# Residue swaps in an antibody Fv against a phage ABA sandwich domain

The binder covers a face of the target built mainly from strands, with helix and loop residues at its edges. The target is a phage ABA sandwich domain-containing protein from Bacillaceae, and the binder is an antibody Fv with a heavy and a light chain. Every structure and binding effect described here was computed, not measured.

Target sequence: MNNRQIDQLVAEKVMGWRLKNMSAGNYWVGEHDGLEGDWTLKQLWKPSERIDHAWEVVEKLHMTVTPQCGAPEEMNCHAEVDNQPFGNYYEAFAKTAPLAICLAALKTVGVEVKQ

Starting binder, heavy then light chain: VH: QVQLVQSGAEVKKPGSSVKVSCKASGGTFSKARIGWVRQAPGQGLEWVGSVIPSSGTTNYARKFQGRVTITADKSSNIAYMELTSLRFEDTAVYYCARALRVRSESSFDFYNNILAVWGQGTTVTVSS VL: QSALTQPPSASGSPGQSVTISCTGTYNDVINLNLISWYQQHAGKVPKLMIFEVAIRPSGVPDRFSGSKSGNTASLTVSGLQAEDEADYYCSSYNVGEKIAVFGGGTKLTVL

Here is the predicted structure of the unmutated complex.
Amino acid sequence: MNNRQIDQLVAEKVMGWRLKNMSAGNYWVGEHDGLEGDWTLKQLWKPSERIDHAWEVVEKLHMTVTPQCGAPEEMNCHAEVDNQPFGNYYEAFAKTAPLAICLAALKTVGVEVKQ
Amino acid sequence: QVQLVQSGAEVKKPGSSVKVSCKASGGTFSKARIGWVRQAPGQGLEWVGSVIPSSGTTNYARKFQGRVTITADKSSNIAYMELTSLRFEDTAVYYCARALRVRSESSFDFYNNILAVWGQGTTVTVSS
Amino acid sequence: QSALTQPPSASGSPGQSVTISCTGTYNDVINLNLISWYQQHAGKVPKLMIFEVAIRPSGVPDRFSGSKSGNTASLTVSGLQAEDEADYYCSSYNVGEKIAVFGGGTKLTVL
Repeated sequence: MNNRQIDQLVAEKVMGWRLKNMSAGNYWVGEHDGLEGDWTLKQLWKPSERIDHAWEVVEKLHMTVTPQCGAPEEMNCHAEVDNQPFGNYYEAFAKTAPLAICLAALKTVGVEVKQ
Repeated sequence: QVQLVQSGAEVKKPGSSVKVSCKASGGTFSKARIGWVRQAPGQGLEWVGSVIPSSGTTNYARKFQGRVTITADKSSNIAYMELTSLRFEDTAVYYCARALRVRSESSFDFYNNILAVWGQGTTVTVSS
Repeated sequence: QSALTQPPSASGSPGQSVTISCTGTYNDVINLNLISWYQQHAGKVPKLMIFEVAIRPSGVPDRFSGSKSGNTASLTVSGLQAEDEADYYCSSYNVGEKIAVFGGGTKLTVL
């Protein structure tokens, strides 16, 4: 699974956005009324690569993100969602914070990504 | 769903001032630009100005510069437009509107002038 | 005269297509990539129909479409219906003044 596929799954499954396909452009549209919700041009949304986009996921899920001191490069960043006592614990390690955030977030909706 | 509810109709004399309010209900407008547009009887839409409630940043059409003050109170979700030194030609319906939150190659951030949610309008009549 | 010029009126019969133009006067001041279109029925508030040339918000029928060519943006209403009778305004960003501007409006009549 490449980063574009990860980005699409995060938008659809985690953010709950709908893809609106038009000849003039493809937009992620929020779950609210399209006049009140956010519109984001699809090719601009890259939470697997950009921390500012990944941080929107962190805020939605109330995640904890931790750089790992002394870890192997593929485990440089840790992301977790802990909704105890009301739910399960979800975590992921990755090379970068944006990727760790996306992988942990996808686990909350039952999506496991092979790295 | 966000609704914009404006203050009631006003009858004013020339040379006086009017302050129109615009309250967001069912949500908040602090994440988007609030625009003000007027329409004189039988005429078209005319941009007055705008405010970004989170920063207080305003932009005014040149025609109104010096006579208009647009403010926002983000804690109460109310925006205001005050127009001073009223003239007969200021007789119009005054609309507030919340801009669409869009990011694209043409709209760099979520603060644009695309007016998505409109208030019901406030009639201001300037009469002696 | 407005920096955005529209014809004052347009008309068509039910089922036909009508195109309303919006022409920028000074291309270096008006960014036509930011053209929006608003519909206003008599006595009603304006409604956003199109933004950024051709993008329809949710709830706007797909018989409303937008385009641009050169210095002119266009709103096309296909399959014209009685309820399409309204005033239509284009709007865009004025780069020099850092504000929006409106065209003069077009009254669309359904015959």

Residues are numbered sequentially along each chain. At the center of the covered face, the target strand from L35 to L41 mixes apolar residues (L35, W39, L41) with acidic ones (E36, D38). M22, A24 and Y27 add more apolar and aromatic surface, E56 more negative charge, and K20 and R50 positive charge. The starting binder met this face mostly with its heavy-chain CDR-H3, helped by light-chain CDR-L2 and nearby framework. It was the first reference; each trial below was compared with the reference of its moment.

Trial 1. The swap was light-chain I99->T, in CDR-L3. I99 had no lasting contact with the target. The predicted effect was neutral, and the reference stayed as it was. T99 made no lasting contact either, which fits a position where the target hardly senses the change from an apolar to a polar side chain.

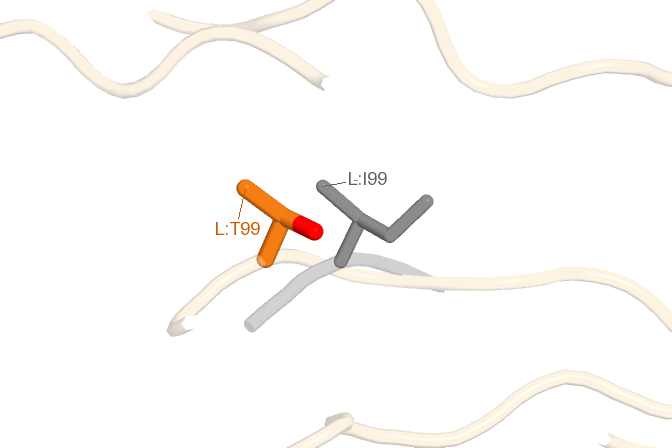
Close-up of light-chain I99->T, old side chain gray and new one orange, with no target residue (blue) near enough to be drawn. Dashes in these pictures mark polar contacts in a single prediction; only those that persist from model to model count as bonds in the text.

Trial 2. Three CDR-H3 swaps came together: heavy-chain L100->I + R103->Y + S104->D. L100 rested against target L35 and W39. R103 formed a salt bridge with E56, hydrogen-bonded to T40, and paired through its backbone with W39 and L41. S104 only brushed Y27, L41 and L44. The predicted effect was strongly negative, so the reference was kept. No reliable placement of the variant emerged, so its contacts cannot be read. One likely factor is that tyrosine lacks the positive charge that R103 offered E56, but the trial cannot separate the three swaps.

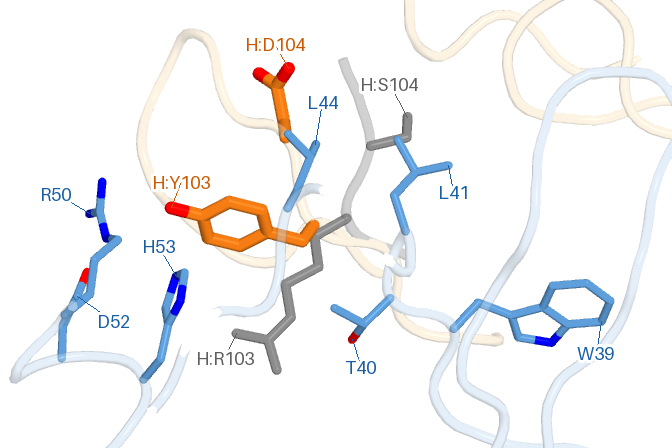
Close-up of heavy-chain R103->Y and S104->D, with target W39, T40, L41, L44, R50, D52 and H53.

Trial 3. Heavy-chain A116->G trimmed a small side chain near the end of CDR-H3, where A116 lay against target L35. The predicted effect was neutral; the reference did not change. G116 kept only a faint touch on L35, and heavy-chain L100 lost its contact with W39. The methyl group removed is small, which may be why so little changed.

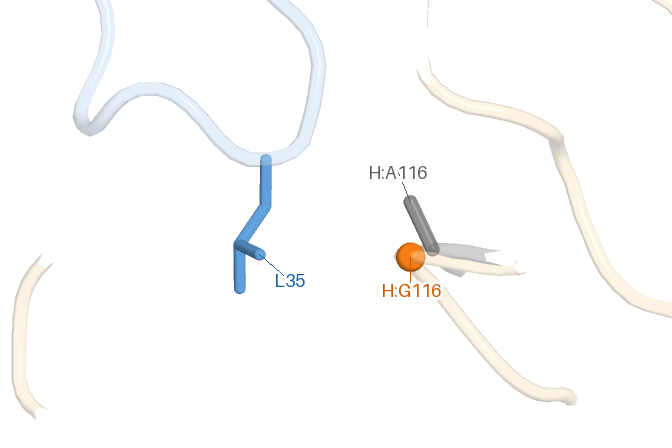
Close-up of heavy-chain A116->G beside target L35.

Trial 4. Light-chain P57->Q put a longer, polar side chain in CDR-L2, where P57 lay against target L35. Again the prediction moved neither way, and P57 remained in the reference. Q57 still reached L35, and neighboring S58 gained hydrogen bonds to K20 and to the backbone of D33. Heavy-chain L100, however, lost its contact with L35. These gains and losses may have offset each other.

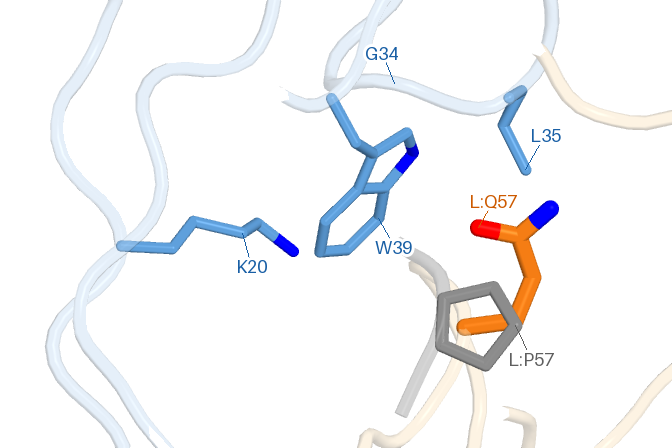
Close-up of light-chain P57->Q, with target K20, G34, L35 and W39.

Trial 5. The combination was heavy-chain R101->N + A116->G with light-chain I55->K. R101 formed a salt bridge with target D38 and a backbone pair with W39; A116 lay against L35. I55, in CDR-L2, sat among M22, A24, Y27 and W39. The predicted effect was strongly negative, and none of the swaps was carried forward. The variant had no dependable placement. A116->G had been neutral alone, so suspicion falls on the other two: asparagine gives up the charge facing D38, and lysine brings charge to a largely apolar patch. Their shares remain unknown.

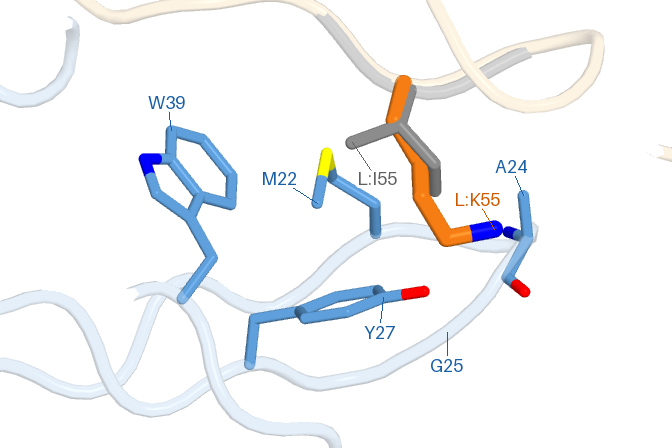
Close-up of light-chain I55->K, the variant laid onto the earlier design's pose, with target M22, A24, G25, Y27 and W39.

Trial 6. Here heavy-chain R101->Y + S104->L joined light-chain S58->P. R101 held the D38 salt bridge and the backbone pair with W39. S104 brushed Y27, L41 and L44, while S58 in CDR-L2 grazed R18, K20, G34 and W39. A strongly negative effect was predicted, leaving the reference in place. Once more the variant could not be placed with confidence. Tyrosine cannot replace arginine's positive charge opposite D38, a plausible contributor, though no single swap can be blamed.

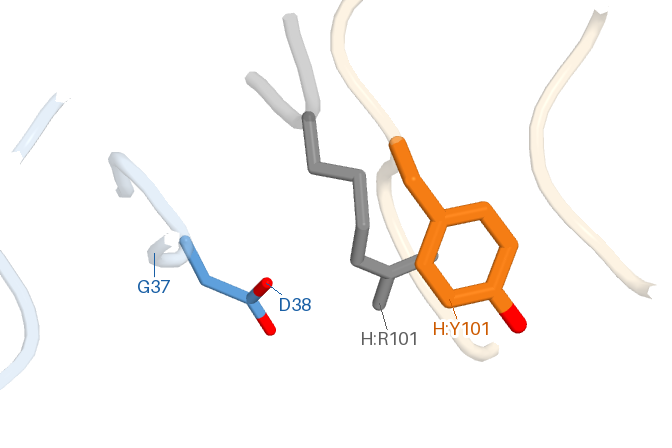
Close-up of heavy-chain R101->Y, the variant laid onto the earlier design's pose, with target G37 and D38.

Trial 7. Light-chain E97->T replaced an acidic CDR-L3 residue with a small, neutral, polar one. E97 had no lasting contact with the target. The predicted effect was positive, and T97 entered the reference. T97 made no lasting contact either, so the contacts do not explain the gain.

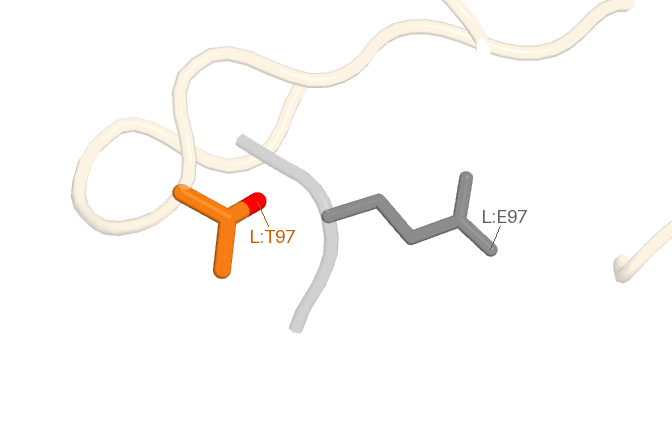
Close-up of light-chain E97->T, the old binder laid onto the new pose, with no target residue near enough to be drawn.

Trial 8. On the reference carrying T97, heavy-chain S104->D + F110->L were combined with light-chain I55->D. S104 brushed Y27, L41 and L44; F110 lay against D38; I55 filled the patch of M22, A24, Y27 and W39. The predicted effect was strongly negative, and the reference stood. The binder shifted on the target. D104 hydrogen-bonded to Y27 and D55 formed a salt bridge with K20, but I55's apolar contacts were gone, as was heavy-chain E105's contact with L41. The new charge pair probably did not repay the lost apolar contact, although three swaps were involved.

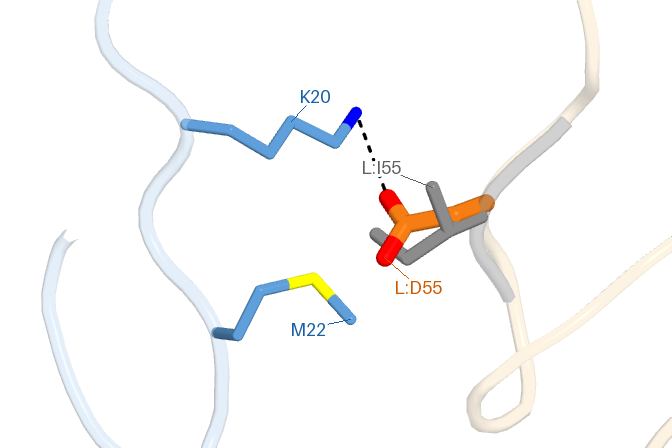
Close-up of light-chain I55->D, the old binder laid onto the new pose, with target K20 and M22.

Trial 9. Heavy-chain V102->P + S104->T came with light-chain S58->N. V102 lay against target W39, S104 brushed Y27, L41 and L44, and S58 grazed K20, G34 and W39. The prediction was strongly negative, so all three original residues stayed. The variant's placement was unreliable, and nothing in its contacts can show which swap did the harm.

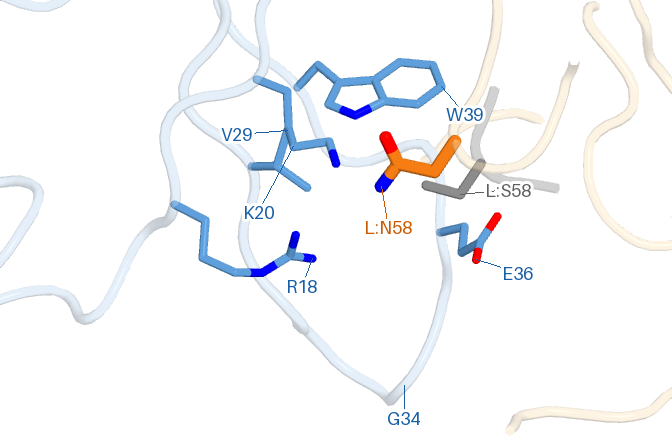
Close-up of light-chain S58->N, with target R18, K20, V29, G34, E36 and W39.

Trial 10. Heavy-chain V117->I lengthened an apolar side chain at the end of CDR-H3, where V117 only grazed target L35. The predicted effect was neutral, and V117 was retained. I117 sat more firmly against L35 and E36, and heavy-chain R98 gained a hydrogen bond to the backbone of E36. Why these additions brought no gain is not evident from the contacts.

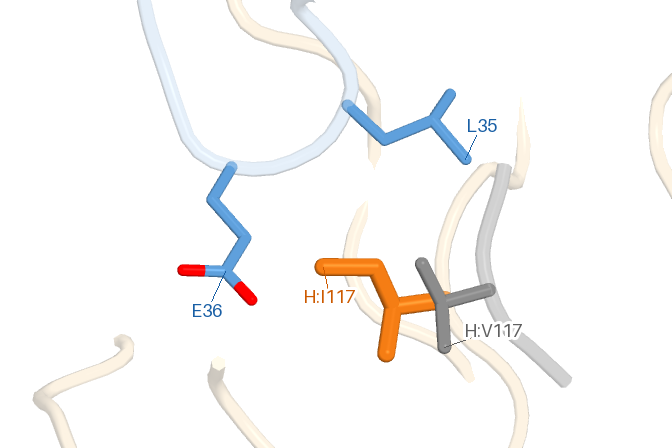
Close-up of heavy-chain V117->I, with target L35 and E36.

Trial 11. Heavy-chain V102->Q + E105->V were tried with light-chain P57->Y. V102 lay against W39, E105 against L41, and P57 grazed K20, L35 and W39. The predicted effect was strongly negative; the reference was unchanged. No trustworthy placement was found. Polar glutamine may suit the W39 surface less well than valine, but the other swaps could have mattered as much.

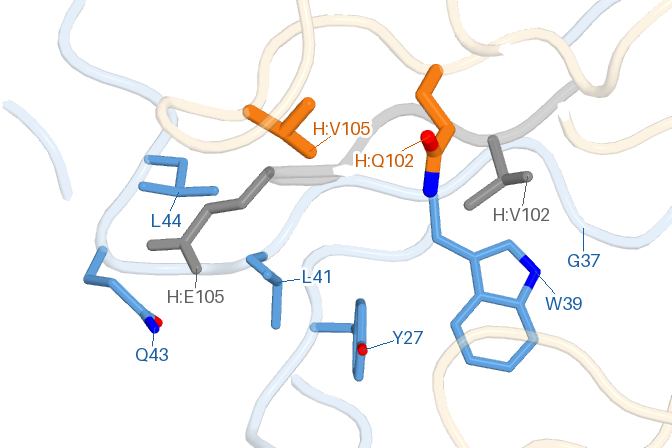
Close-up of heavy-chain V102->Q and E105->V, with target Y27, G37, W39, L41, Q43 and L44.

Trial 12. Heavy-chain L100->I + F108->P were joined by light-chain L34->S, in CDR-L1. L100 rested against L35 and W39; F108 and L34 had no lasting target contact. The predicted effect was positive, and all three swaps entered the reference. I100 now met L35 and G37, P108 reached L44, and heavy-chain D109 formed a salt bridge with R50. S34 still touched nothing, and heavy-chain V2 lost its contacts with E36. The added apolar and charged contacts may have helped, but the gain belongs to the group.

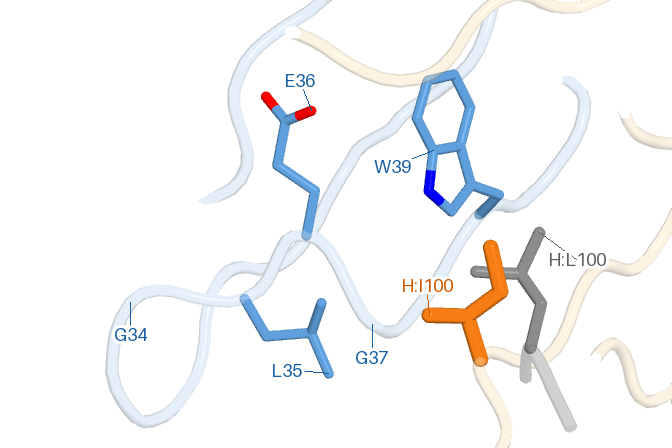
Close-up of heavy-chain L100->I, with target G34, L35, E36, G37 and W39.

Trial 13. Light-chain F51->V changed a framework residue whose aromatic ring lay against target W39. A strongly negative effect was predicted, and F51 was kept. V51 still touched W39, and light-chain I55 gained contact with M22, while heavy-chain R98 and S104 lost theirs with L35 and Y27. Valine is smaller and not aromatic, so it probably covers W39 less fully.

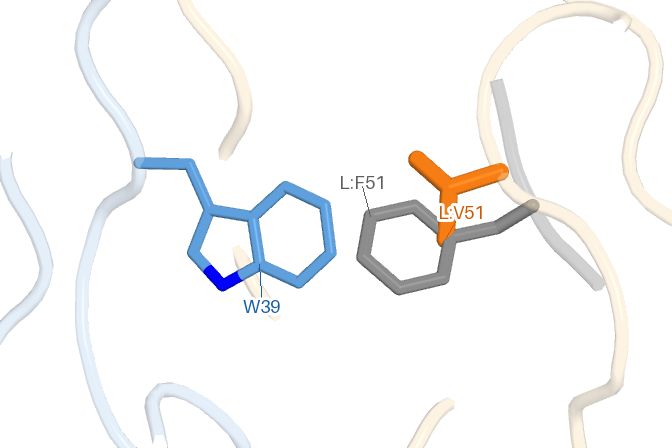
Close-up of light-chain F51->V beside target W39.

Trial 14. Heavy-chain I100->E placed a negative charge where I100 met L35 and G37. The predicted effect was strongly negative, and I100 stayed. E100 still lay against L35 but lost G37, and heavy-chain R98 lost its contact with L35. A charged side chain is likely a poor match for apolar L35.

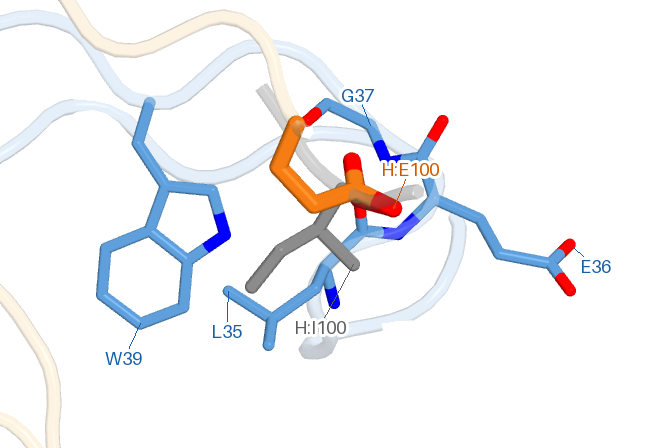
Close-up of heavy-chain I100->E, with target L35, E36, G37 and W39.

The overall best design was therefore the reference left by trial 12: the starting binder with heavy-chain L100->I and F108->P, and light-chain L34->S and E97->T. Its predicted effect relative to the start was strongly positive.

Best design, heavy then light chain: VH: QVQLVQSGAEVKKPGSSVKVSCKASGGTFSKARIGWVRQAPGQGLEWVGSVIPSSGTTNYARKFQGRVTITADKSSNIAYMELTSLRFEDTAVYYCARAIRVRSESSPDFYNNILAVWGQGTTVTVSS VL: QSALTQPPSASGSPGQSVTISCTGTYNDVINLNSISWYQQHAGKVPKLMIFEVAIRPSGVPDRFSGSKSGNTASLTVSGLQAEDEADYYCSSYNVGTKIAVFGGGTKLTVL

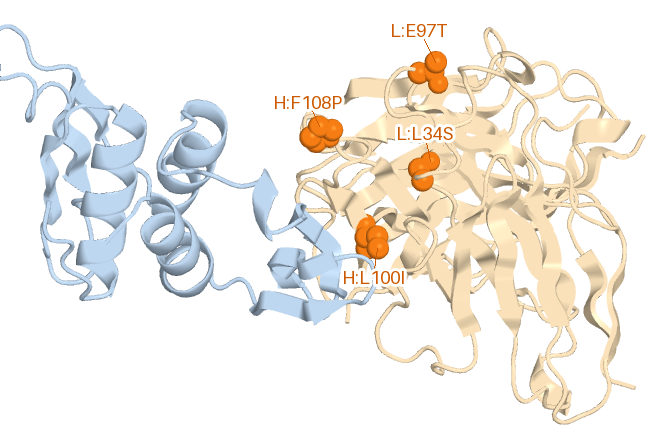
The whole final complex, target pale blue and binder pale orange, with side chains that differ from the start as orange spheres.

What does this target want from a binder? The predictions favor a CDR-H3 that runs along the L35 to L41 strand. Heavy-chain position 100 should be apolar: isoleucine was part of a gain, and glutamate alone was strongly negative. Positions 101 and 103 appear to want arginine, facing D38 and E56, though their replacements were only tried in company. Light-chain F51 should stay aromatic against W39, and I55 apolar; lysine and aspartate at 55 both appeared in failing groups. Heavy-chain V102 is best left alone, since proline and glutamine each fell in such groups, as did every replacement of heavy-chain S104.

Single swaps at heavy-chain 116 and 117 and light-chain 57 and 99 were tolerated without benefit. Light-chain T97 is favored over glutamate for reasons the contacts do not show. Above all, avoid placing charge against the apolar patches, and do not count on a new salt bridge or a few extra contacts to make up for lost apolar fit.